# Fitting a minibinder to a clostridial DUF2383 protein

A glycine sits in one helix of our target, a DUF2383 domain-containing protein from Clostridium. Having no side chain, it leaves room among its greasy neighbours, and a 64-residue minibinder lays a tryptophan against it.

Target sequence: MNKNKNKKKTAAIKNKTANNSTNSSKLNENLKNSSIKELNAILKGEYMAIDAYKKYINNISDKNAKTELQKIQDEHKNEVQILSKRIQQLGGTAKQSPGILGKVAETISSVKDLGNKKPSTFVKNALTGETRGVKLVSEMVKGDLDSQSMNLVNTMLNQDKAHINTLSGLATSLDNVEK

Starting binder: MTLKEIIRKAIEKGAKEEGVTLSEKKIQFLTDALADGGAVKMDSSGRSSKLDYAEAWELELQID

Predicted starting complex, target first:
Amino acid sequence: MNKNKNKKKTAAIKNKTANNSTNSSKLNENLKNSSIKELNAILKGEYMAIDAYKKYINNISDKNAKTELQKIQDEHKNEVQILSKRIQQLGGTAKQSPGILGKVAETISSVKDLGNKKPSTFVKNALTGETRGVKLVSEMVKGDLDSQSMNLVNTMLNQDKAHINTLSGLATSLDNVEK
Amino acid sequence: MTLKEIIRKAIEKGAKEEGVTLSEKKIQFLTDALADGGAVKMDSSGRSSKLDYAEAWELELQID
């Protein structure tokens, strides 16, 4: 009598433990799908930033400012690689372009007046873009991201805040010289 | 060509390049938002001007 009761209890415990492990893995599927969506939204913004920096770099006349913009653009390119890898780890498909409106911006943009702008104008445009980007991503991460994806996005936000500080100082320095 | 016609054609081209089919309602919404919101402007010669990339990103987030 006690032998059969102990065998049933042991089997029930074993099944419950295995089922709990399987359920825990599957309960994160909705979070994975949310993370893929949010990370791809951020990734589109990174592609847009890279395209914006390309225009600034190609048209800015100040060599030091150009070098600093190139460094920041390279950091955004690295962020694209990190986001793309994380999306793939989650089983998603990483976007490889700035999306529809990023391509609209490329199609519509005219370069005819870019060559006549002061270097500080390009730096201030970059500063505005980085500031708005940090605000948008900060609102997005209040949503549903898995913990590893949240950590990656927070690291990227800290890098983007550092870009804001660099661009602010550069814009002030250029304003003073351009007077 | 009007500003909205230029913007609409750019949206159609962008959607094609992305392999995305947009409903006519979504195309019209995006066209109106870009033109009426001032994100795309026309110079005096009738050529398109700048698009604010951060504003474009905000609108892109609303497509999904």

Every structure and outcome here is a model's estimate, and none has been measured. Each trial makes replacements in the parent, the best binder so far, and only a variant that ranks higher succeeds it.

## The third helix

Problem: What does Ser45Tyr/Tyr53Leu/Trp57Glu/Glu58Arg do to the starting binder?

Solution: It is predicted to weaken binding, and the variant cannot be placed reliably. In the parent, Trp57 lies against the target's Gly45, Met48, Leu136 and Val137, while Tyr53 hydrogen-bonds to its Lys55. A charged glutamate probably suits that greasy patch poorly, though four simultaneous replacements obscure the cause.

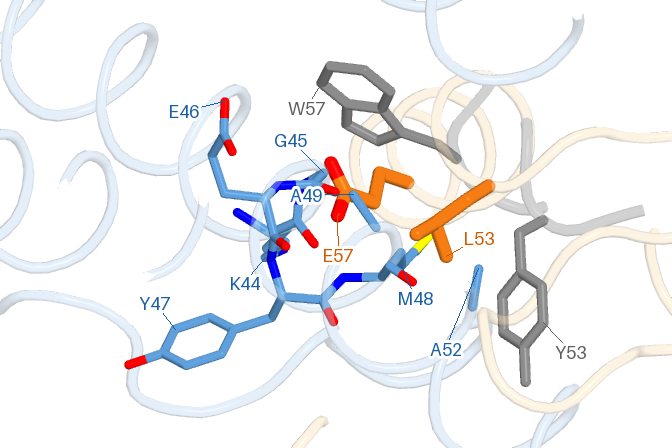
Trp57Glu and Tyr53Leu on the parent's pose near target Gly45, Met48 and Ala52, with old side chains gray, new ones orange and target residues blue. In every panel, a dashed line is a polar contact in that particular model; only those that persist from model to model count as bonds in the text.

## The first helix and second strand

Problem: How does Ala10Tyr/Leu22Val fare?

Solution: It ranks lower, with no dependable model of the complex. Ala10 nestles against the target's Val104, Thr107 and Ile108, where tyrosine may be too bulky. Shortening Leu22 could also cost its contact with target Ile100.

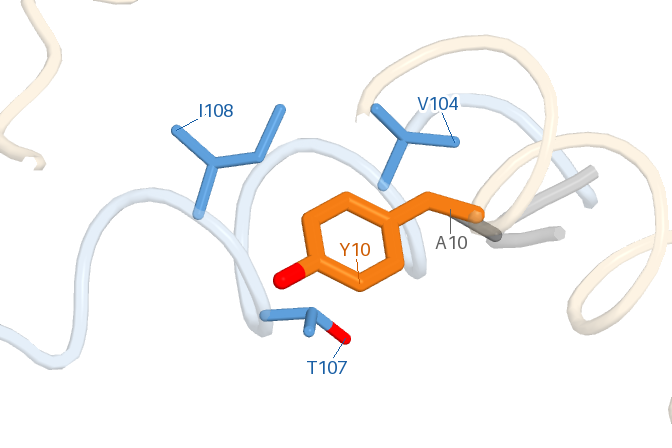
Ala10Tyr beside target Val104, Thr107 and Ile108.

Problem: What about Glu17Leu/Glu18Thr/Lys50Thr/Leu51Ile?

Solution: The variant is expected to be a weaker binder, and its placement is uncertain. Both of the parent's glutamates form salt bridges with target Lys103, and Glu18 also hydrogen-bonds to target Ser97. Losing those charges is one plausible cause.

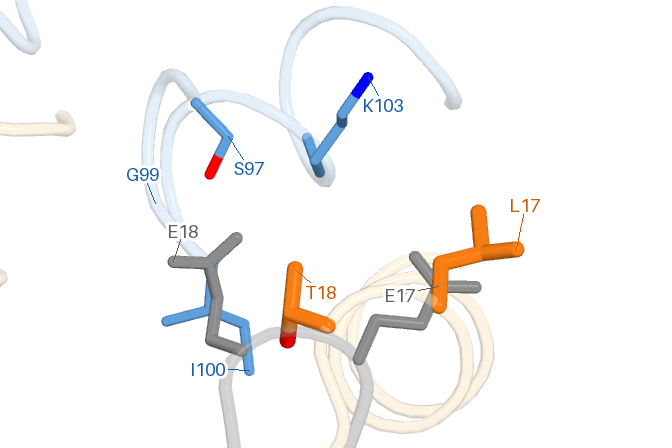
Glu18Thr and Glu17Leu near target Ser97, Ile100 and Lys103.

Problem: What happens with Leu51Val alone?

Solution: It is predicted to strengthen binding and becomes the parent. Leucine touches the target's Val104 and Ala105, whereas valine meets Ala105, Ile108 and Ser109. The binder's Tyr53 gains a hydrogen bond to Ser109, and its Leu30 and Ile63 reach target Leu101. The shorter, strand-friendly side chain may let the surfaces settle together.

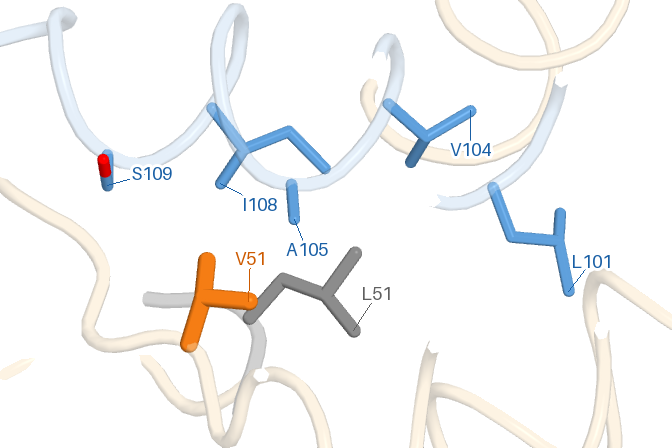
Leu51Val among target Val104, Ala105, Ile108 and Ser109.

Problem: What is the effect of Gly14Tyr?

Solution: It is predicted to be beneficial and is carried forward. Glycine only grazes the target's Ile100 and Lys103, while tyrosine rests on both, covers Val104 and hydrogen-bonds to Thr107. In this parent, that seems to outweigh the packing lost by the binder's Glu17 and Glu18.

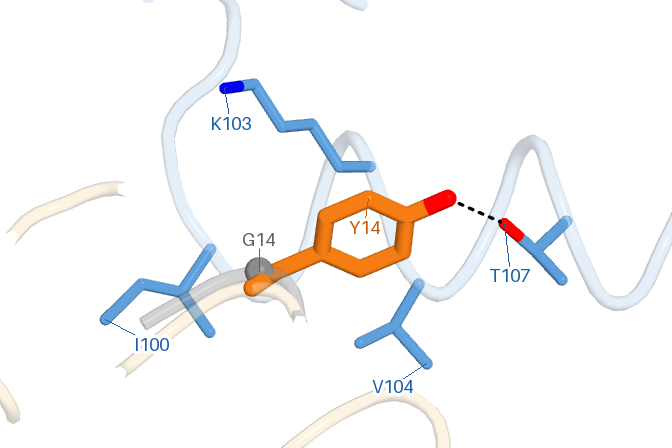
Gly14Tyr beside target Ile100, Lys103, Val104 and Thr107.

## The centre of the interface

Problem: How does the binder respond to Ala10Val/Val20Trp/Lys50Tyr/Ala56Met?

Solution: It is predicted to bind far worse, and no trustworthy pose emerges. Ala10 and Val20 already touch the target's Val104 and Ile100, respectively, and Ala56 lies just off its Met48, Leu101 and Ala105. Enlarging all three may overcrowd the interface.

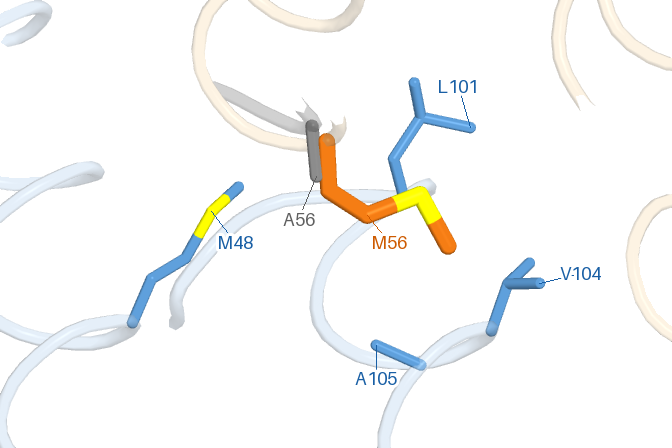
Ala56Met near target Met48, Leu101, Val104 and Ala105.

Problem: Where does Trp57Ala/Glu60Thr rank?

Solution: Far lower, and the model cannot dock it convincingly. Alanine keeps neither Trp57's broad nonpolar face nor the ring NH that bonds to the backbone of target Ala41. Threonine cannot reproduce Glu60's salt bridge to target Lys44 and is probably too short for its hydrogen bonds to the backbone of Ile100 and Leu101. Either loss could be responsible.

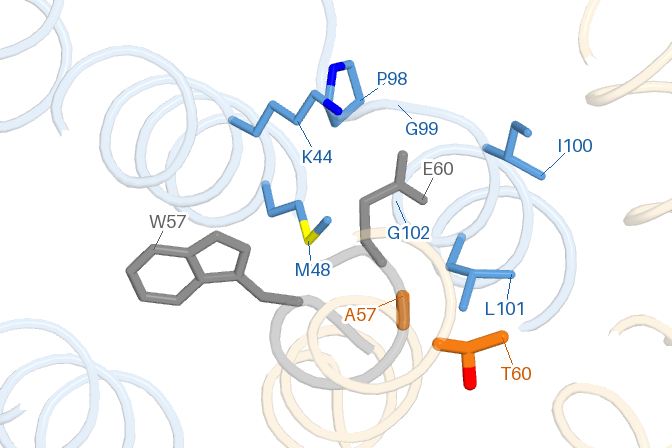
Trp57Ala and Glu60Thr on the parent's pose, with target Lys44, Met48, Ile100 and Leu101.

## The edges of the site

Problem: What does Ser49Thr/Glu58Lys bring?

Solution: The pair is predicted to bind better and joins the parent. Serine only brushes target Lys112, while threonine, with its extra methyl, packs against target Ile108. Lys58 leans on target Leu136 as the glutamate did, and the binder's Glu55 now touches target Arg132. Neither replacement can be credited separately.

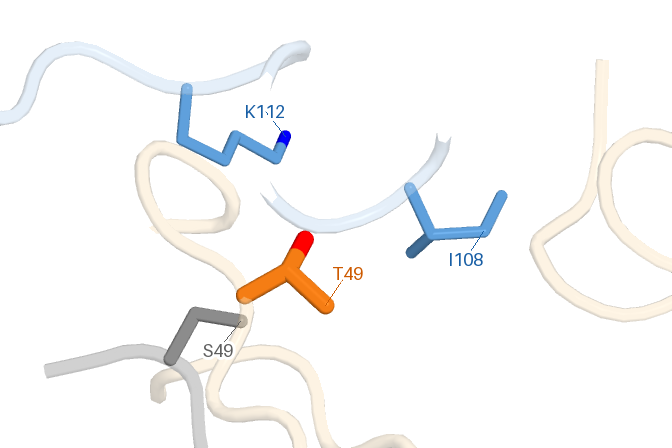
Ser49Thr near target Ile108 and Lys112, with the old binder laid onto the new pose.

Problem: Does Leu61Met change the picture?

Solution: It is predicted to be neutral, so leucine stays. Methionine keeps the contact with target Ala41 and also reaches Met140, but the extra packing brings no evident gain.

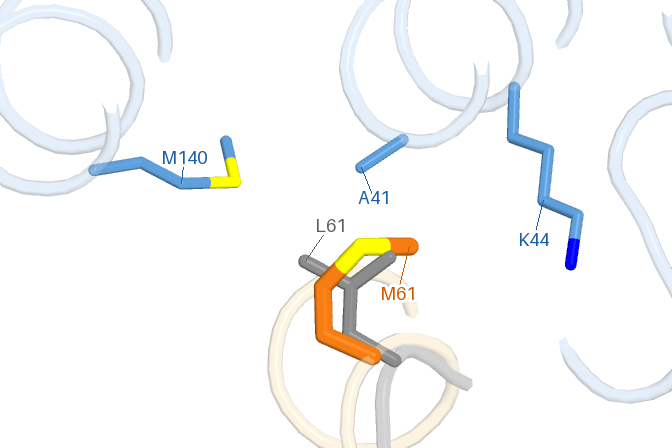
Leu61Met with target Ala41, Lys44 and Met140.

Problem: How does Ser48Val/Lys50His compare with the parent?

Solution: It ranks much lower. Val48 gains packing on the target's Ile108 and Lys112, where serine has no lasting contact, and position 50 holds no steady contact with either side chain. Meanwhile the binder's first helix rearranges its contacts: Ala10 trades Val104 for Ile108, Ile11 trades Leu101 for Val104, and Tyr14 loses its hydrogen bond to Thr107.

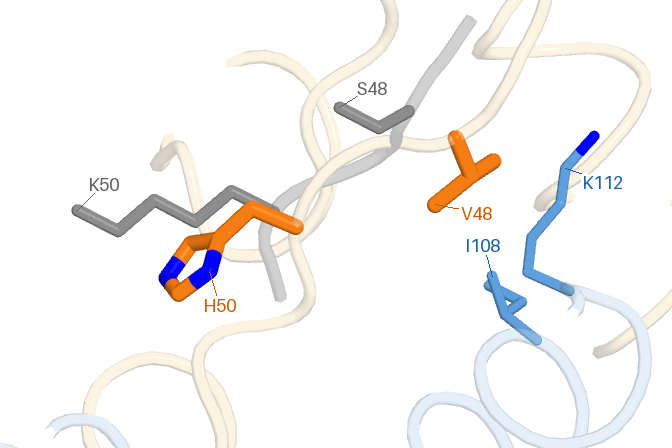
Ser48Val and Lys50His with target Ile108 and Lys112, the old binder laid onto the new pose.

Problem: And Ser48Val by itself?

Solution: It is predicted to be deleterious, though less severely. The same valine packing and first-helix changes appear, so in this parent the gain may come at the expense of Tyr14's hydrogen bond. Lys50His apparently adds a penalty of its own, which the contacts do not explain.

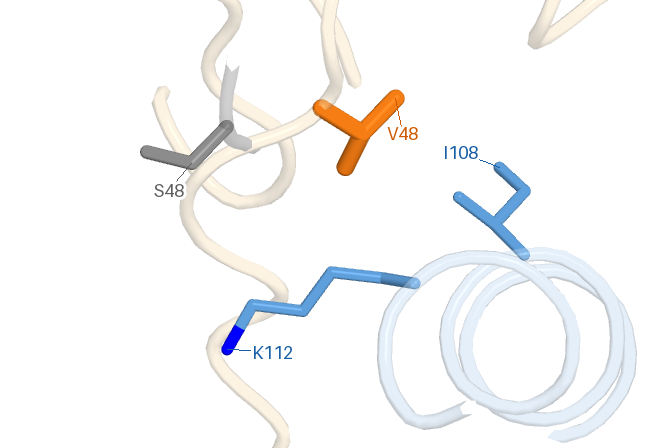
Ser48Val beside target Ile108 and Lys112, the old binder laid onto the new pose.

## The nonpolar face and its charged rim

Problem: What follows from Ala10Phe/Tyr14Leu/Arg47Gln/Trp57Met?

Solution: Binding is predicted to weaken sharply, leaving the pose unresolved. Methionine is greasy but lacks Trp57's flat ring and its hydrogen bond to target Ala41. Leu14 cannot hydrogen-bond to target Thr107, and Phe10 may crowd Val104, so there are several suspects.

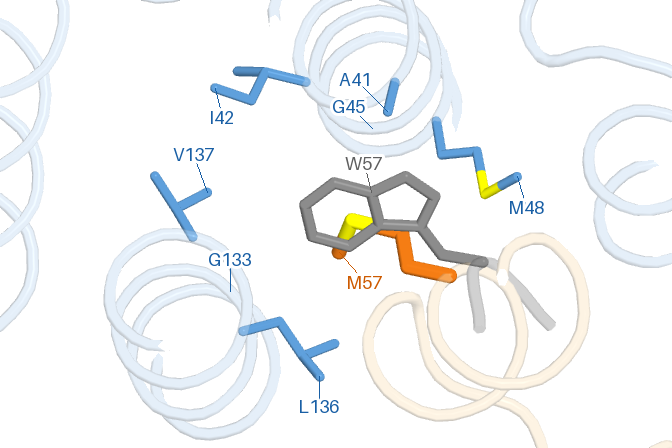
Trp57Met on the parent's pose, among target Ala41, Gly45, Met48, Leu136 and Val137.

Problem: How does Arg47Val/Ala56Lys turn out?

Solution: This is expected to be a much weaker binder, with no reliable placement. The parent's Arg47 only skims the target's Lys112 and Asp113. The likelier trouble is Lys56, which would put a long, charged side chain beside target Leu101 and Ala105.

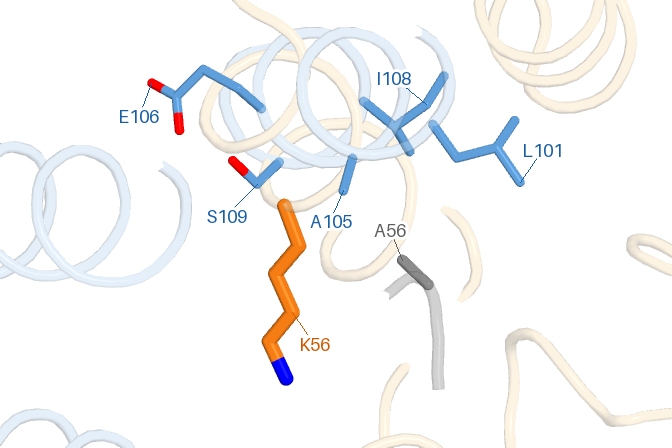
Ala56Lys on the parent's pose, near target Leu101, Ala105 and Ile108.

Problem: What does Ile11Lys/Val51Ile/Asp52Ser/Ala56Gly do?

Solution: It is predicted to bind far worse, and its position on the target is unclear. Lysine puts a charge where Ile11 meets target Leu101, and serine gives up Asp52's salt bridge with target Arg132. Ile51 also adds bulk beside target Ala105, while Gly56 may loosen the binder's third helix. Any of these could contribute.

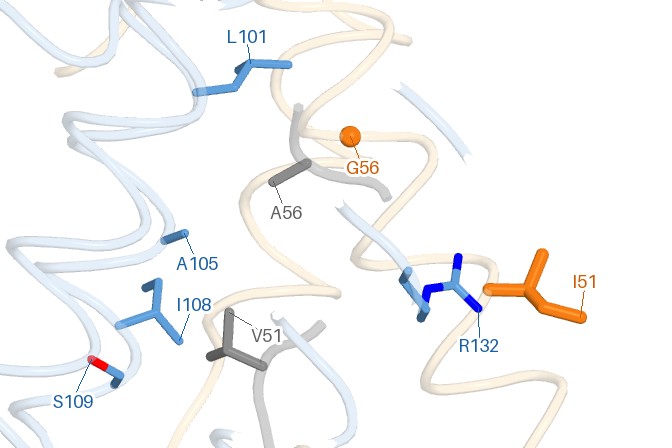
Val51Ile and Ala56Gly on the parent's pose, with target Leu101, Ala105, Ile108 and Ser109.

## Across the binder's three helices

Problem: What is the effect of Phe29Tyr?

Solution: Predicted binding is essentially unchanged, and the parent stays. Neither ring makes lasting contact with the target from this spot on the second helix, so the added hydroxyl presumably has little to do.

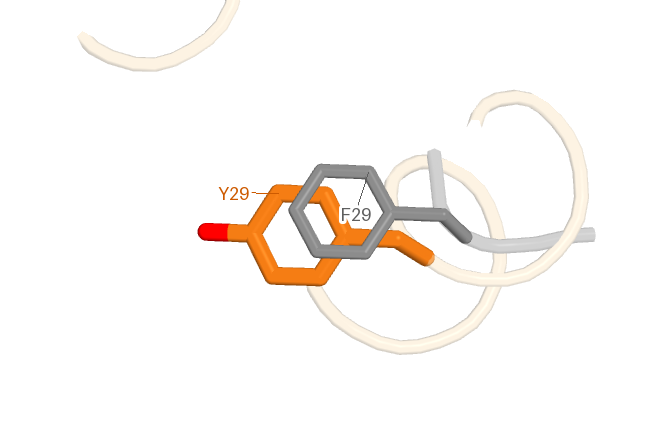
Phe29Tyr, with no target residue close enough to be drawn.

Problem: How does Ile6Leu/Tyr14Gly/Ser48Val/Ala54Val fare?

Solution: It ranks higher and is kept. Leu6 and Val54 retain their predecessors' contacts with target Ile108 and Arg132, respectively, and Val48 packs on Ile108 and Lys112. Gly14 gives up the tyrosine's contacts, while the binder's Ala10 gains Thr107 and Ile108 and its Ile11 moves from Leu101 to Val104. Two replacements that earlier trials argue against thus succeed in company. Perhaps Val48 favors a seating of the first helix that suits glycine better than tyrosine, although Leu6 or Val54 could also account for the gain.

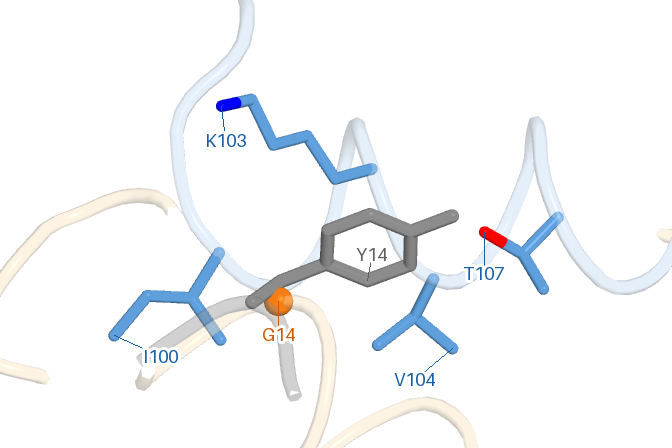
Tyr14Gly beside target Ile100, Lys103, Val104 and Thr107.

## What the target wants

That last variant is the best overall. It carries Ile6Leu/Ser48Val/Ser49Thr/Leu51Val/Ala54Val/Glu58Lys and is predicted to bind far better than the starting design, with a confidently modelled interface.

Final binder: MTLKELIRKAIEKGAKEEGVTLSEKKIQFLTDALADGGAVKMDSSGRVTKVDYVEAWKLELQID

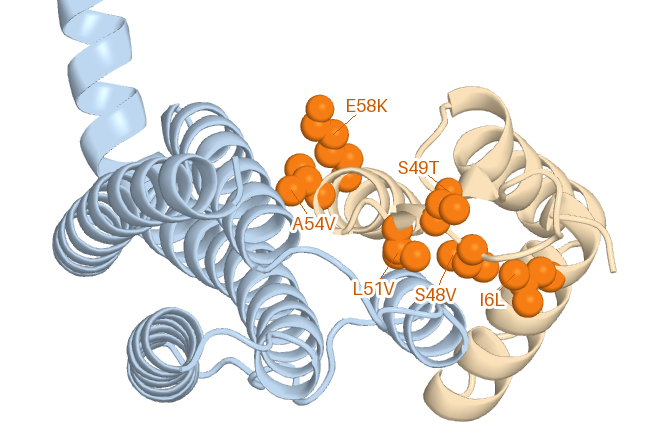
The final complex, with the target pale blue, the binder pale orange and side chains that differ from the start as orange spheres.

The predictions favor keeping the binder's Trp57 over the target's Gly45 and Met48, with Glu60 engaging Lys44 and the backbone of Ile100 and Leu101. They also favor acidic residues at binder positions 17 and 18 for target Lys103, and at 52 for Arg132. None of these is replaced alone, so the case rests on their contacts and on combined replacements.

Along the target's helix from Ile100 to Ser109, the models prefer compact, mostly nonpolar partners: alanine at binder positions 10 and 56, isoleucine at 11 and valine at 51, with Thr49 alongside. Positions 14 and 48 are best chosen together, since tyrosine with serine and glycine with valine each appear in an improved design. The predictions argue against bulk at 10 or 56, histidine at 50, and new charges on the target's greasy face.